Side-chain replacements in a minibinder against a DUF937 protein

An N-terminal methionine lies on a loop beside the mostly helical binding site of the target, a DUF937 domain-containing protein from Prolixibacteraceae. The binder is a three-helix minibinder of 67 residues. All structures and outcomes here come from prediction, not measurement.

Target sequence: MIDEFLNTIKGELGEKLLSQLNVPSDKLEGLTSTAATTVKEGIAEKLQSGKINDILGLLGQGGASSAFAGSLTNNMIGNFVSKLGLSKEMSGSIATVAVPFIIGKLKDFADRKGKNNAEGLTDLLGDVVKGSLKDKLLGGLGKKLGF

Starting binder: DNYMSDKEFQLLIQASYLIRELKKNGIDVSKEAQKLRKKSKSREEFLNALVDYTIEKLEKIEKEKKQ

Here is the predicted structure of the unmutated complex.
């Protein structure tokens, strides 16, 4: 699901890089894949280390202005240079576009999916005996996400 | 391992929304989240516990509104 989400937004990111920075179309897959992987691995690392507040800052009001977003930008620049051989200047230009774009899409996705599941929670409290709301919520989320 | 499973991602998305809703109601779960991470053996166990806690707190708020 996270990989499917990231693959879906990579097309949109590629269109943005092409139109705003004239990135050659044959470079877009490498750039968008590296950008998506940088964000995915950054979130996984914060979750592993228990820094949930950093992730919440990224997905909340701080968004692309958070310190975590800045660290993702720096890591993405490094990955573009080391893995794709781009200049530091070009890598900076691309990462400055890519990081806010990916974070914005992730935040919008989280708001929509979280809200949809929570709206059902209020209805379930009126109809269902308490005790298994987590299982029903995760089951409903799984169905809506195509599991 | 830096990879995130689909289940971990689903739980994180749900927890993030519930935490924001609790904050709108004046409830900050940051300290309890830190405790749950320290007690948990895995990311999935942590996220499950966090979702359980946030659902429990939200249920308590809804019961108080009906009184």
């Amino acid at each position: 699901m996270i990989d499917e989400f990231l693959n879906t937004i990579k097309g949109e990111l590629g269109e943005k890089l092409l139109s705003q920075l004239n990135v050659p179309s044959d470079k877009l897959e490498g750039l968008t894949s590296t950008a998506a992987t940088t964000v995915k691995e950054g979130i996984a690392e914060k979750l592993q280390s228990g820094k949930i507040n950093d992730i919440l800052g990224l997905l909340g009001q701080g968004g692309a202005s958070s310190a975590f977003a800045g660290s993702l930008t720096n890591n993405m620049i490094g990955n573009f240079v080391s893995k794709l051989g781009l200049s530091k200047e070009m890598s900076g230009s691309i990462a400055t576009v890519a990081v806010p774009f990916i974070i914005g899409k992730l935040k919008d996705f989280a708001d929509r999916k979280g809200k949809n599941n929570a709206e059902g929670l209020t209805d379930l409290l009126g109809d269902v005996v308490k005790g298994s709301l987590k299982d029903k919520l995760l089951g409903g989320l799984g169905k809506k996400l195509g599991f | 391992d830096n990879y995130m499973s689909d289940k971990e991602f689903q739980l994180l998305i749900q927890a993030s929304y519930l935490i924001r809703e609790l904050k709108k109601n004046g409830i900050d779960v940051s300290k309890e989240a830190q405790k749950l991470r320290k007690k948990s053996k895995s990311r999935e166990e942590f996220l499950n516990a966090l979702v359980d806690y946030t659902i429990e707190k939200l249920e308590k708020i809804e019961k108080e509104k009906k009184q």

Each trial makes replacements in the template, the best binder so far, and is compared with it.

Trial 1 makes F9M in helix 1, where the phenylalanine rests against target Met1, Ile2, Leu106 and Phe109. With this replacement, the binder is predicted to bind less strongly, and the template stands. The variant cannot be placed reliably, but this hydrophobic cluster probably suits a rigid ring better than a flexible chain.

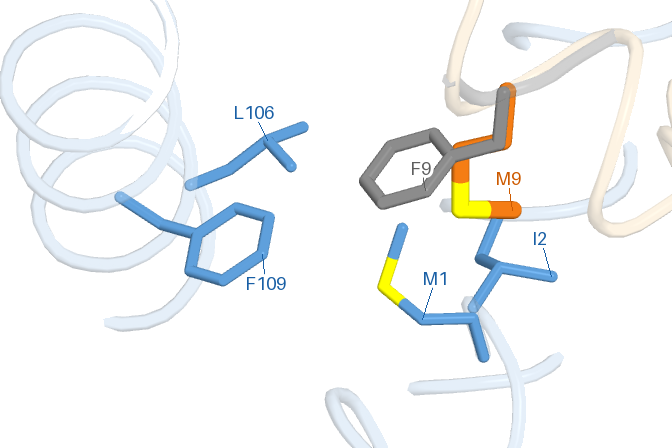
F9M laid onto the template's pose, with the old side chain gray, the new one orange and target Met1, Ile2, Leu106 and Phe109 blue. Throughout, dashed lines are the polar contacts of just the one model drawn; only those that persist from model to model count as bonds in the text.

Trial 2 combines D1N, M4V and L58K. In the binder's N-terminal loop, Asp1 grazes target Gln48 and Met4 meets target Ile2, Ile43 and Ala44; Leu58 of helix 3 touches target Leu121. In short, binding is likely unchanged, and the template stays. The valine contacts target Ile43, Ala44 and Leu47, apparently standing in for methionine, while the lysine finds no lasting partner.

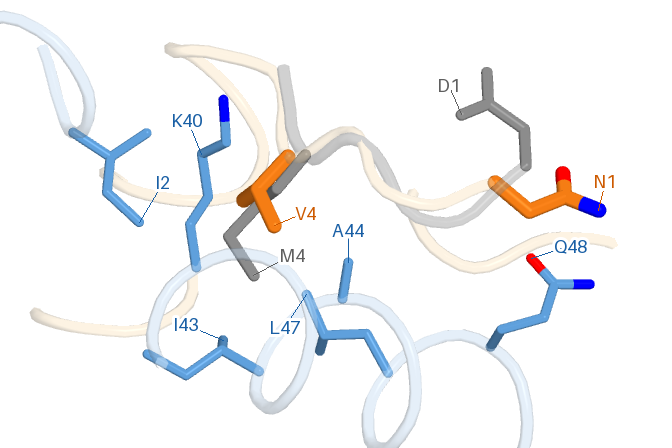
M4V and D1N with target Ile2, Ile43, Ala44, Leu47 and Gln48.

Trial 3 makes S16Y in helix 1, where the serine scarcely reaches target Leu56 and Leu59. Against the template, its computed binding is judged better, and S16Y is carried forward. The tyrosine lies against both leucines and target Ala110 and hydrogen-bonds to target Asp111. Its ring probably covers nonpolar surface that serine leaves open.

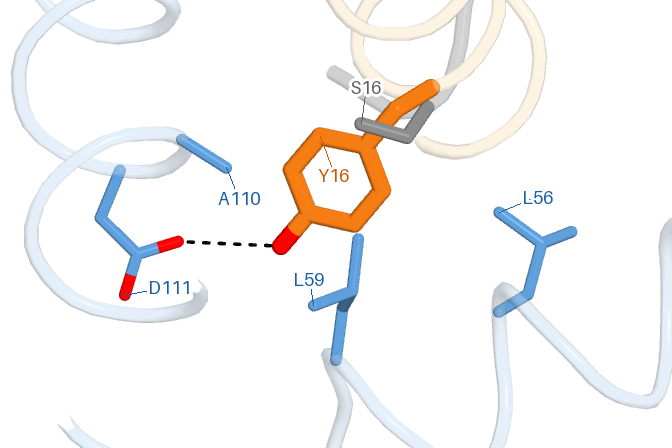
S16Y with target Leu56, Leu59, Ala110 and Asp111.

Trial 4 makes R37V in helix 2, where the arginine touches target Gln48 and Gly50 and hydrogen-bonds to the former's backbone. On this prediction, binding would be weaker, so the arginine stays. Valine contacts target Ser49 and Gly50 but has no side-chain donor, and the missing hydrogen bond is the likely cost.

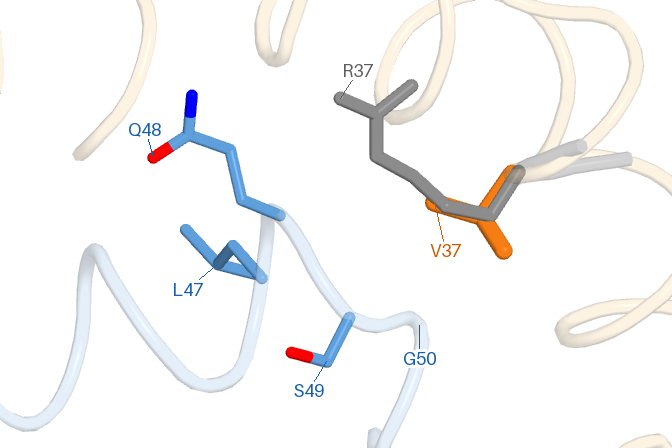
R37V with target Leu47, Gln48, Ser49 and Gly50.

Trial 5 combines Q10F, Y17L and F46V. In helix 1, binder Gln10 touches target Met1 and binder Tyr17 meets target Gly114 and Asn117; Phe46 of helix 3 covers target Gly50 and Ile52. The modelled variant seems to bind far less strongly than the template and is set aside. No dependable binding arrangement emerges, and the loss cannot be assigned to one replacement.

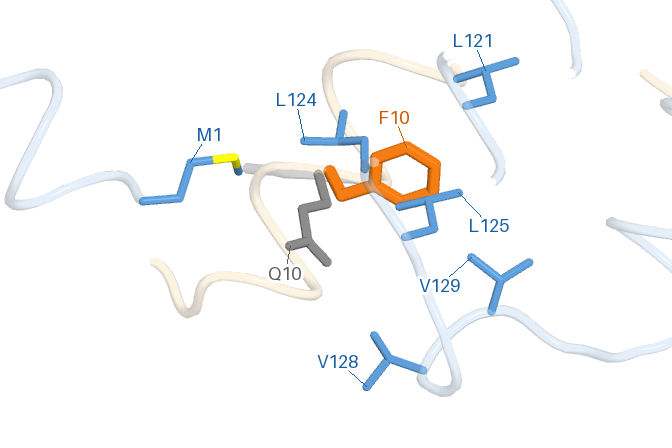
Q10F laid onto the template's pose, with target Met1, Leu124, Leu125 and Val128.

Trial 6 pairs Q14S and Y17I in helix 1. The glutamine has no persistent contact, and the tyrosine touches target Gly114 and Asn117. So changed, the binder is expected to bind more strongly, and it becomes the template. The serine meets target Leu125 and the isoleucine target Lys113, Gly114 and Leu121, while binder Leu11 gains target Val128. The two smaller side chains may together let the helix settle closer.

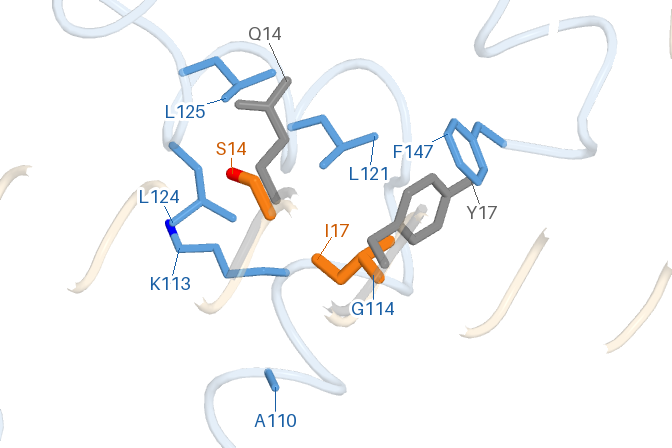
Y17I and Q14S with target Lys113, Gly114, Leu121 and Leu125.

Trial 7 makes I55K in helix 3, where the isoleucine lies against target Lys136 and Leu141. The prediction, in brief, is worse binding, and the template is kept. The lysine shifts to target Leu125, and binder helix 1 loses contacts with target Leu124 and Val128. A positive charge among leucines and near another lysine plausibly unsettles the fit.

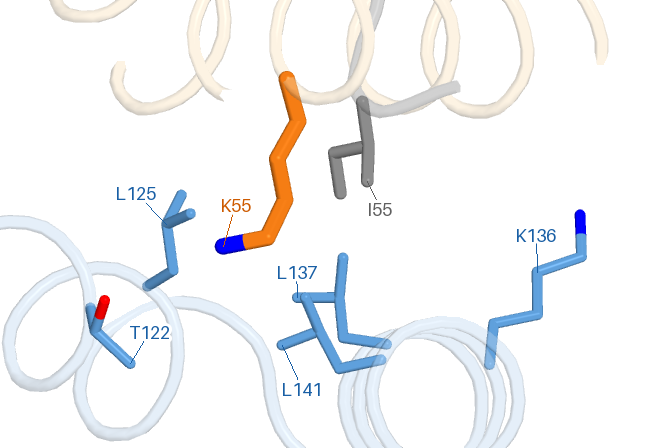
I55K with target Leu125, Lys136, Leu137 and Leu141.

Trial 8 makes E21Q in helix 1, where the glutamate touches target Phe147. Compared with the template, its predicted binding is judged equivalent, and it is not adopted. The glutamine keeps that contact and hydrogen-bonds to the backbone of target Leu145. Losses elsewhere, including the salt bridge from binder Glu56 to target Lys136, may offset the gain.

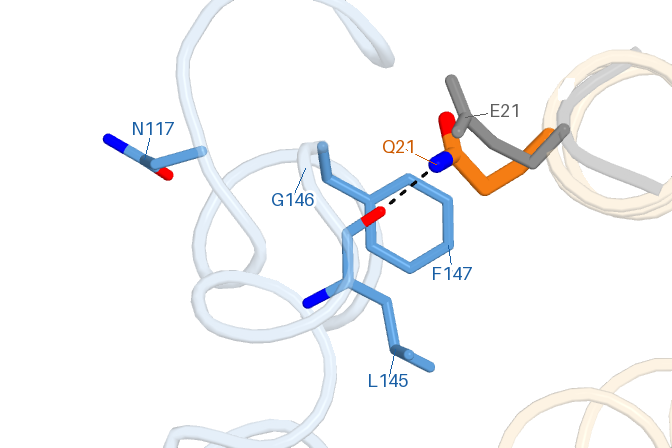
E21Q with target Asn117, Leu145, Gly146 and Phe147.

Trial 9 combines M4F, R37Q and K66W. Binder Met4 sits among target Ile2, Lys40, Ile43 and Ala44, binder Arg37 hydrogen-bonds to the backbone of target Leu47 and Gln48, and Lys66 of helix 3 abuts target Lys144. As predicted here, the set would weaken binding, and it is dropped. The phenylalanine trades target Ala44 for Leu47, the glutamine keeps only the bond to target Gln48, and the tryptophan stays on target Lys144. Ring bulk or poorer hydrogen bonding could be responsible.

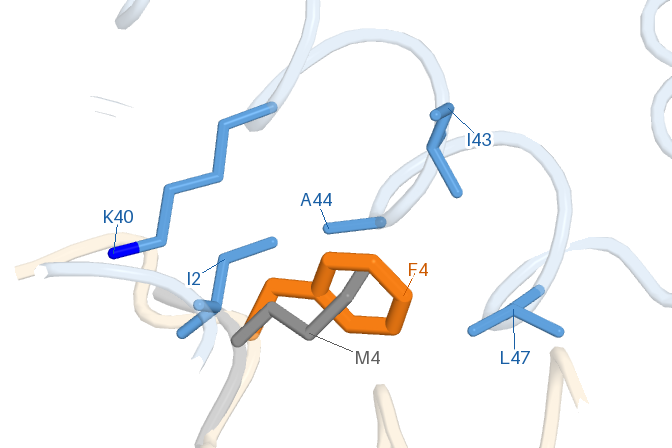
M4F with target Ile2, Lys40, Ile43, Ala44 and Leu47.

Trial 10 makes F9Y at the ring contacting target Met1, Ile2, Leu106 and Phe109. In the model, the variant appears to bind less strongly, so phenylalanine remains. Tyrosine retains only target Ile2, which suggests that this nonpolar pocket accommodates a hydroxyl poorly.

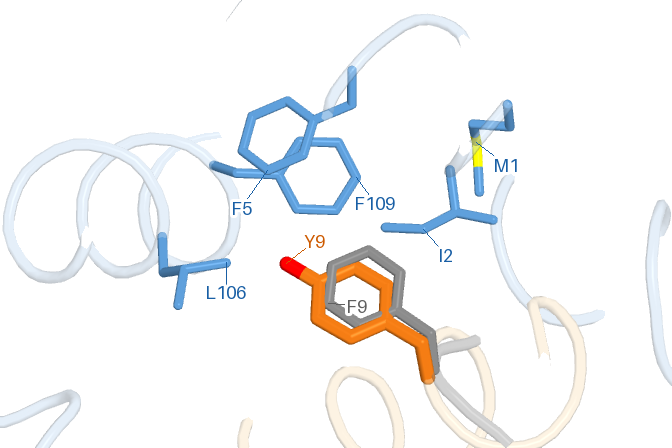
F9Y with target Met1, Ile2, Phe5, Leu106 and Phe109.

Trial 11 combines E21K, S30N and V51I, one in each helix. The glutamate touches target Phe147, the serine hydrogen-bonds to target Asn53, and the valine meets target Leu125. With these replacements, the binder is predicted to bind more strongly, and all three enter the template. The lysine contacts target Leu145 and Phe147, hydrogen-bonding to the former's backbone; the asparagine rests on target Asn53, and the isoleucine brushes target Leu125 and Leu133. A positive charge may suit the target's C-terminus, but its contribution is not isolated.

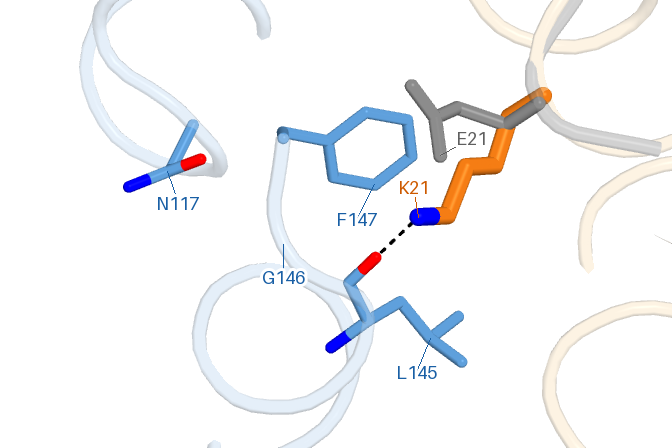
E21K with target Asn117, Leu145, Gly146 and Phe147.

Trial 12 makes M4L at the loop methionine touching target Ile2, Lys40, Ile43 and Ala44. Put briefly, no change in binding is expected, and the template stands. Leucine keeps all those partners except Ile2, consistent with its similar size and hydrophobicity.

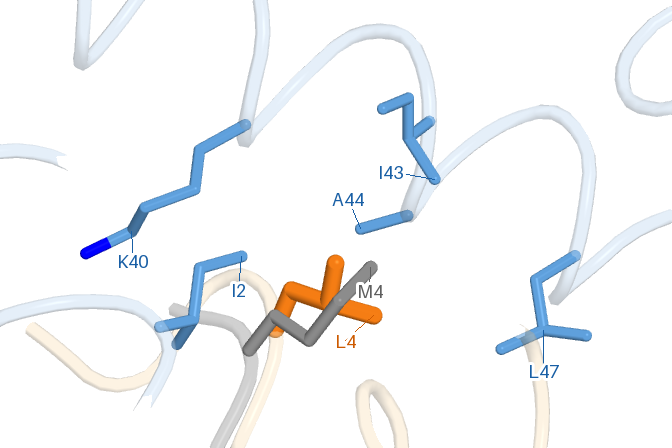
M4L with target Ile2, Lys40, Ile43, Ala44 and Leu47.

Trial 13 pairs N2K and Q34H. The loop asparagine has no regular partner, and the helix 2 glutamine grazes target Gly50. Set against the template, the variant's computed binding is judged about equal, and neither replacement is kept. The lysine only skims target Glu41 and Ala44 and the histidine meets target Lys51, apparently adding little.

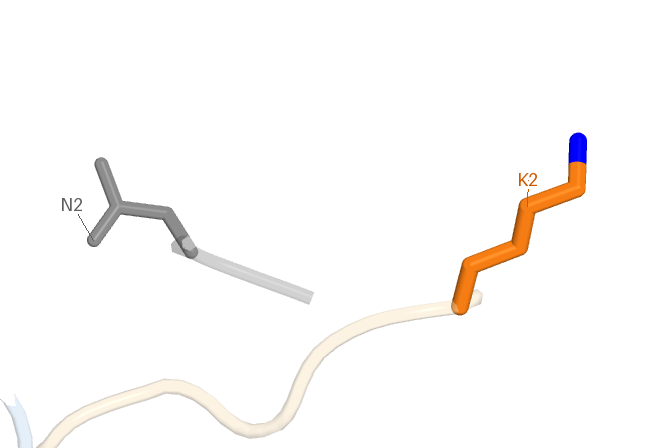
N2K with the old binder laid onto the new pose and no target residue near enough to draw.

Trial 14 makes L12M in helix 1, where the leucine contacts target Ile55. On this prediction, binding would be much the same, so leucine stays. Methionine moves to target Leu47 as binder Phe46 loses it, which looks like a redistribution of hydrophobic contact.

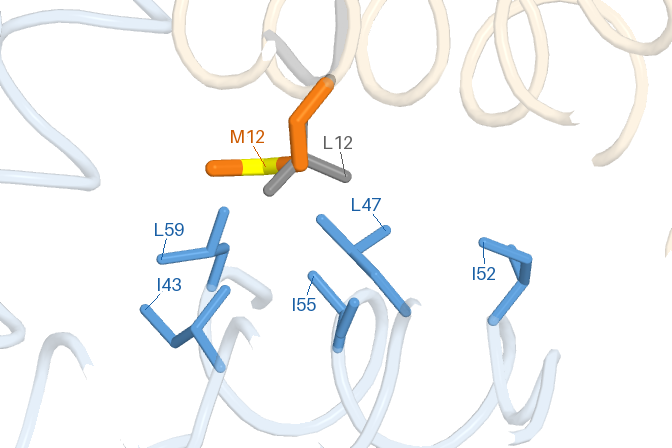
L12M with target Ile43, Leu47, Ile52, Ile55 and Leu59.

Trial 15 combines R43M, E59A and K66N in helix 3. The arginine lies along target Leu47 and Gln48, the glutamate touches target Leu141 and forms a salt bridge with target Lys136, and the lysine is near target Lys144. The variant seems, as modelled, to bind far less strongly and is discarded. The methionine adds target Ala44, the alanine loses the salt bridge, and the asparagine hardly reaches target Lys144. Binder Met4 also loses target Ile2 and Lys40, suggesting a disturbed loop, though the contacts do not clearly explain so large a loss.

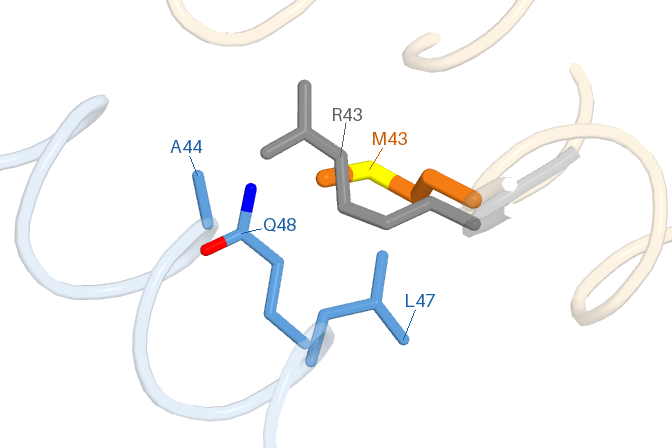
R43M with target Ala44, Leu47 and Gln48.

Trial 16 makes M4N, again at the residue set among target Ile2, Lys40, Ile43 and Ala44. So altered, the binder is predicted to bind far less strongly, and the template is retained. Asparagine holds no stable contact, probably because a short polar amide prefers water to this hydrophobic patch.

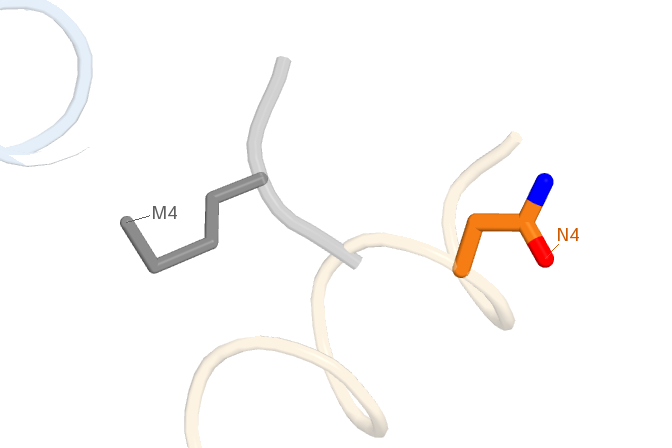
M4N with the old binder laid onto the new pose and no target residue within drawing range.

Trial 17 combines N2K, M4L and E59A. The asparagine lacks a steady partner, the methionine touches target Ile2, Lys40, Ile43 and Ala44, and the glutamate meets target Lys136 and Leu141. In short, better binding is predicted, and the set is adopted. The lysine forms a salt bridge with target Glu41. The leucine contacts target Ile2, Ile43 and Ala44, with a main-chain hydrogen bond to target Lys40, while the alanine keeps only target Leu141. Binder Tyr3 gains target Thr37 and Lys40, so the loop appears better seated. Each replacement has appeared earlier without a gain, suggesting a joint effect.

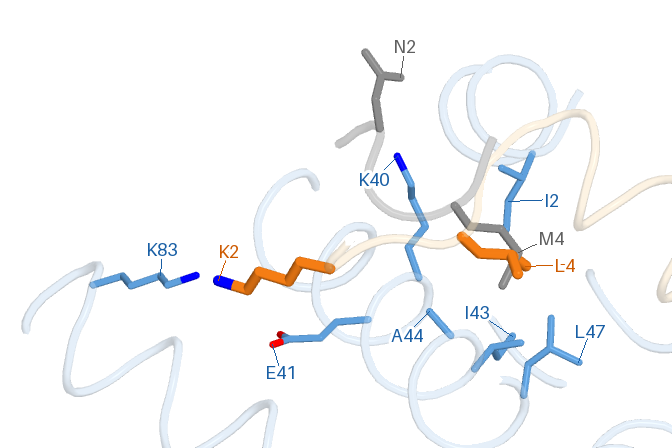
M4L and N2K with target Ile2, Lys40, Glu41, Ile43 and Ala44.

This variant is the best overall and is predicted to bind far better than the starting binder, with a confidently modelled interface. It carries N2K, M4L, Q14S, S16Y, Y17I, E21K, S30N, V51I and E59A.

Final binder: DKYLSDKEFQLLISAYILIRKLKKNGIDVNKEAQKLRKKSKSREEFLNALIDYTIEKLAKIEKEKKQ

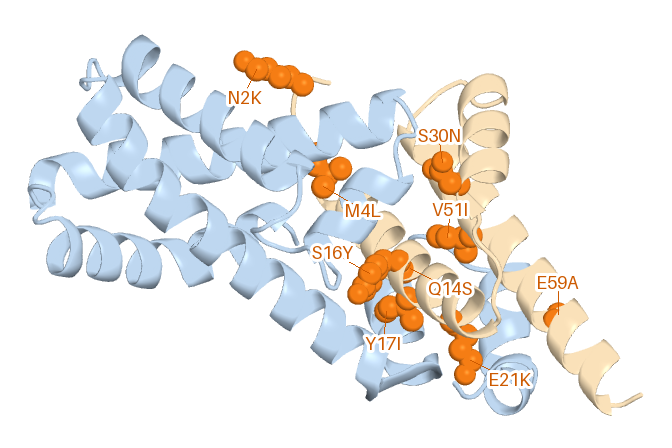
The whole final complex, with the target pale blue, the binder pale orange and side chains that differ from the start as orange spheres.

The predictions favor a largely hydrophobic face on binder helix 1: phenylalanine at position 9 against target Met1, Ile2, Leu106 and Phe109, tyrosine at 16 over target Leu56, Leu59 and Ala110, and serine at 14 paired with isoleucine at 17. In the binder's loop they favor a nonpolar, nonaromatic residue at 4, with the best result coming from leucine alongside alanine at 59 and a lysine at 2 facing target Glu41. They also favor arginine at 37, which reaches the backbone of target Gln48, and binder Lys21, Asn30 and Ile51 as a group.

They disfavor methionine or tyrosine at binder position 9, asparagine at 4, valine at 37 and lysine in place of isoleucine at 55. Binder Gln10, Arg43 and Phe46 also seem worth preserving, although the large predicted losses involving them come only from combined replacements.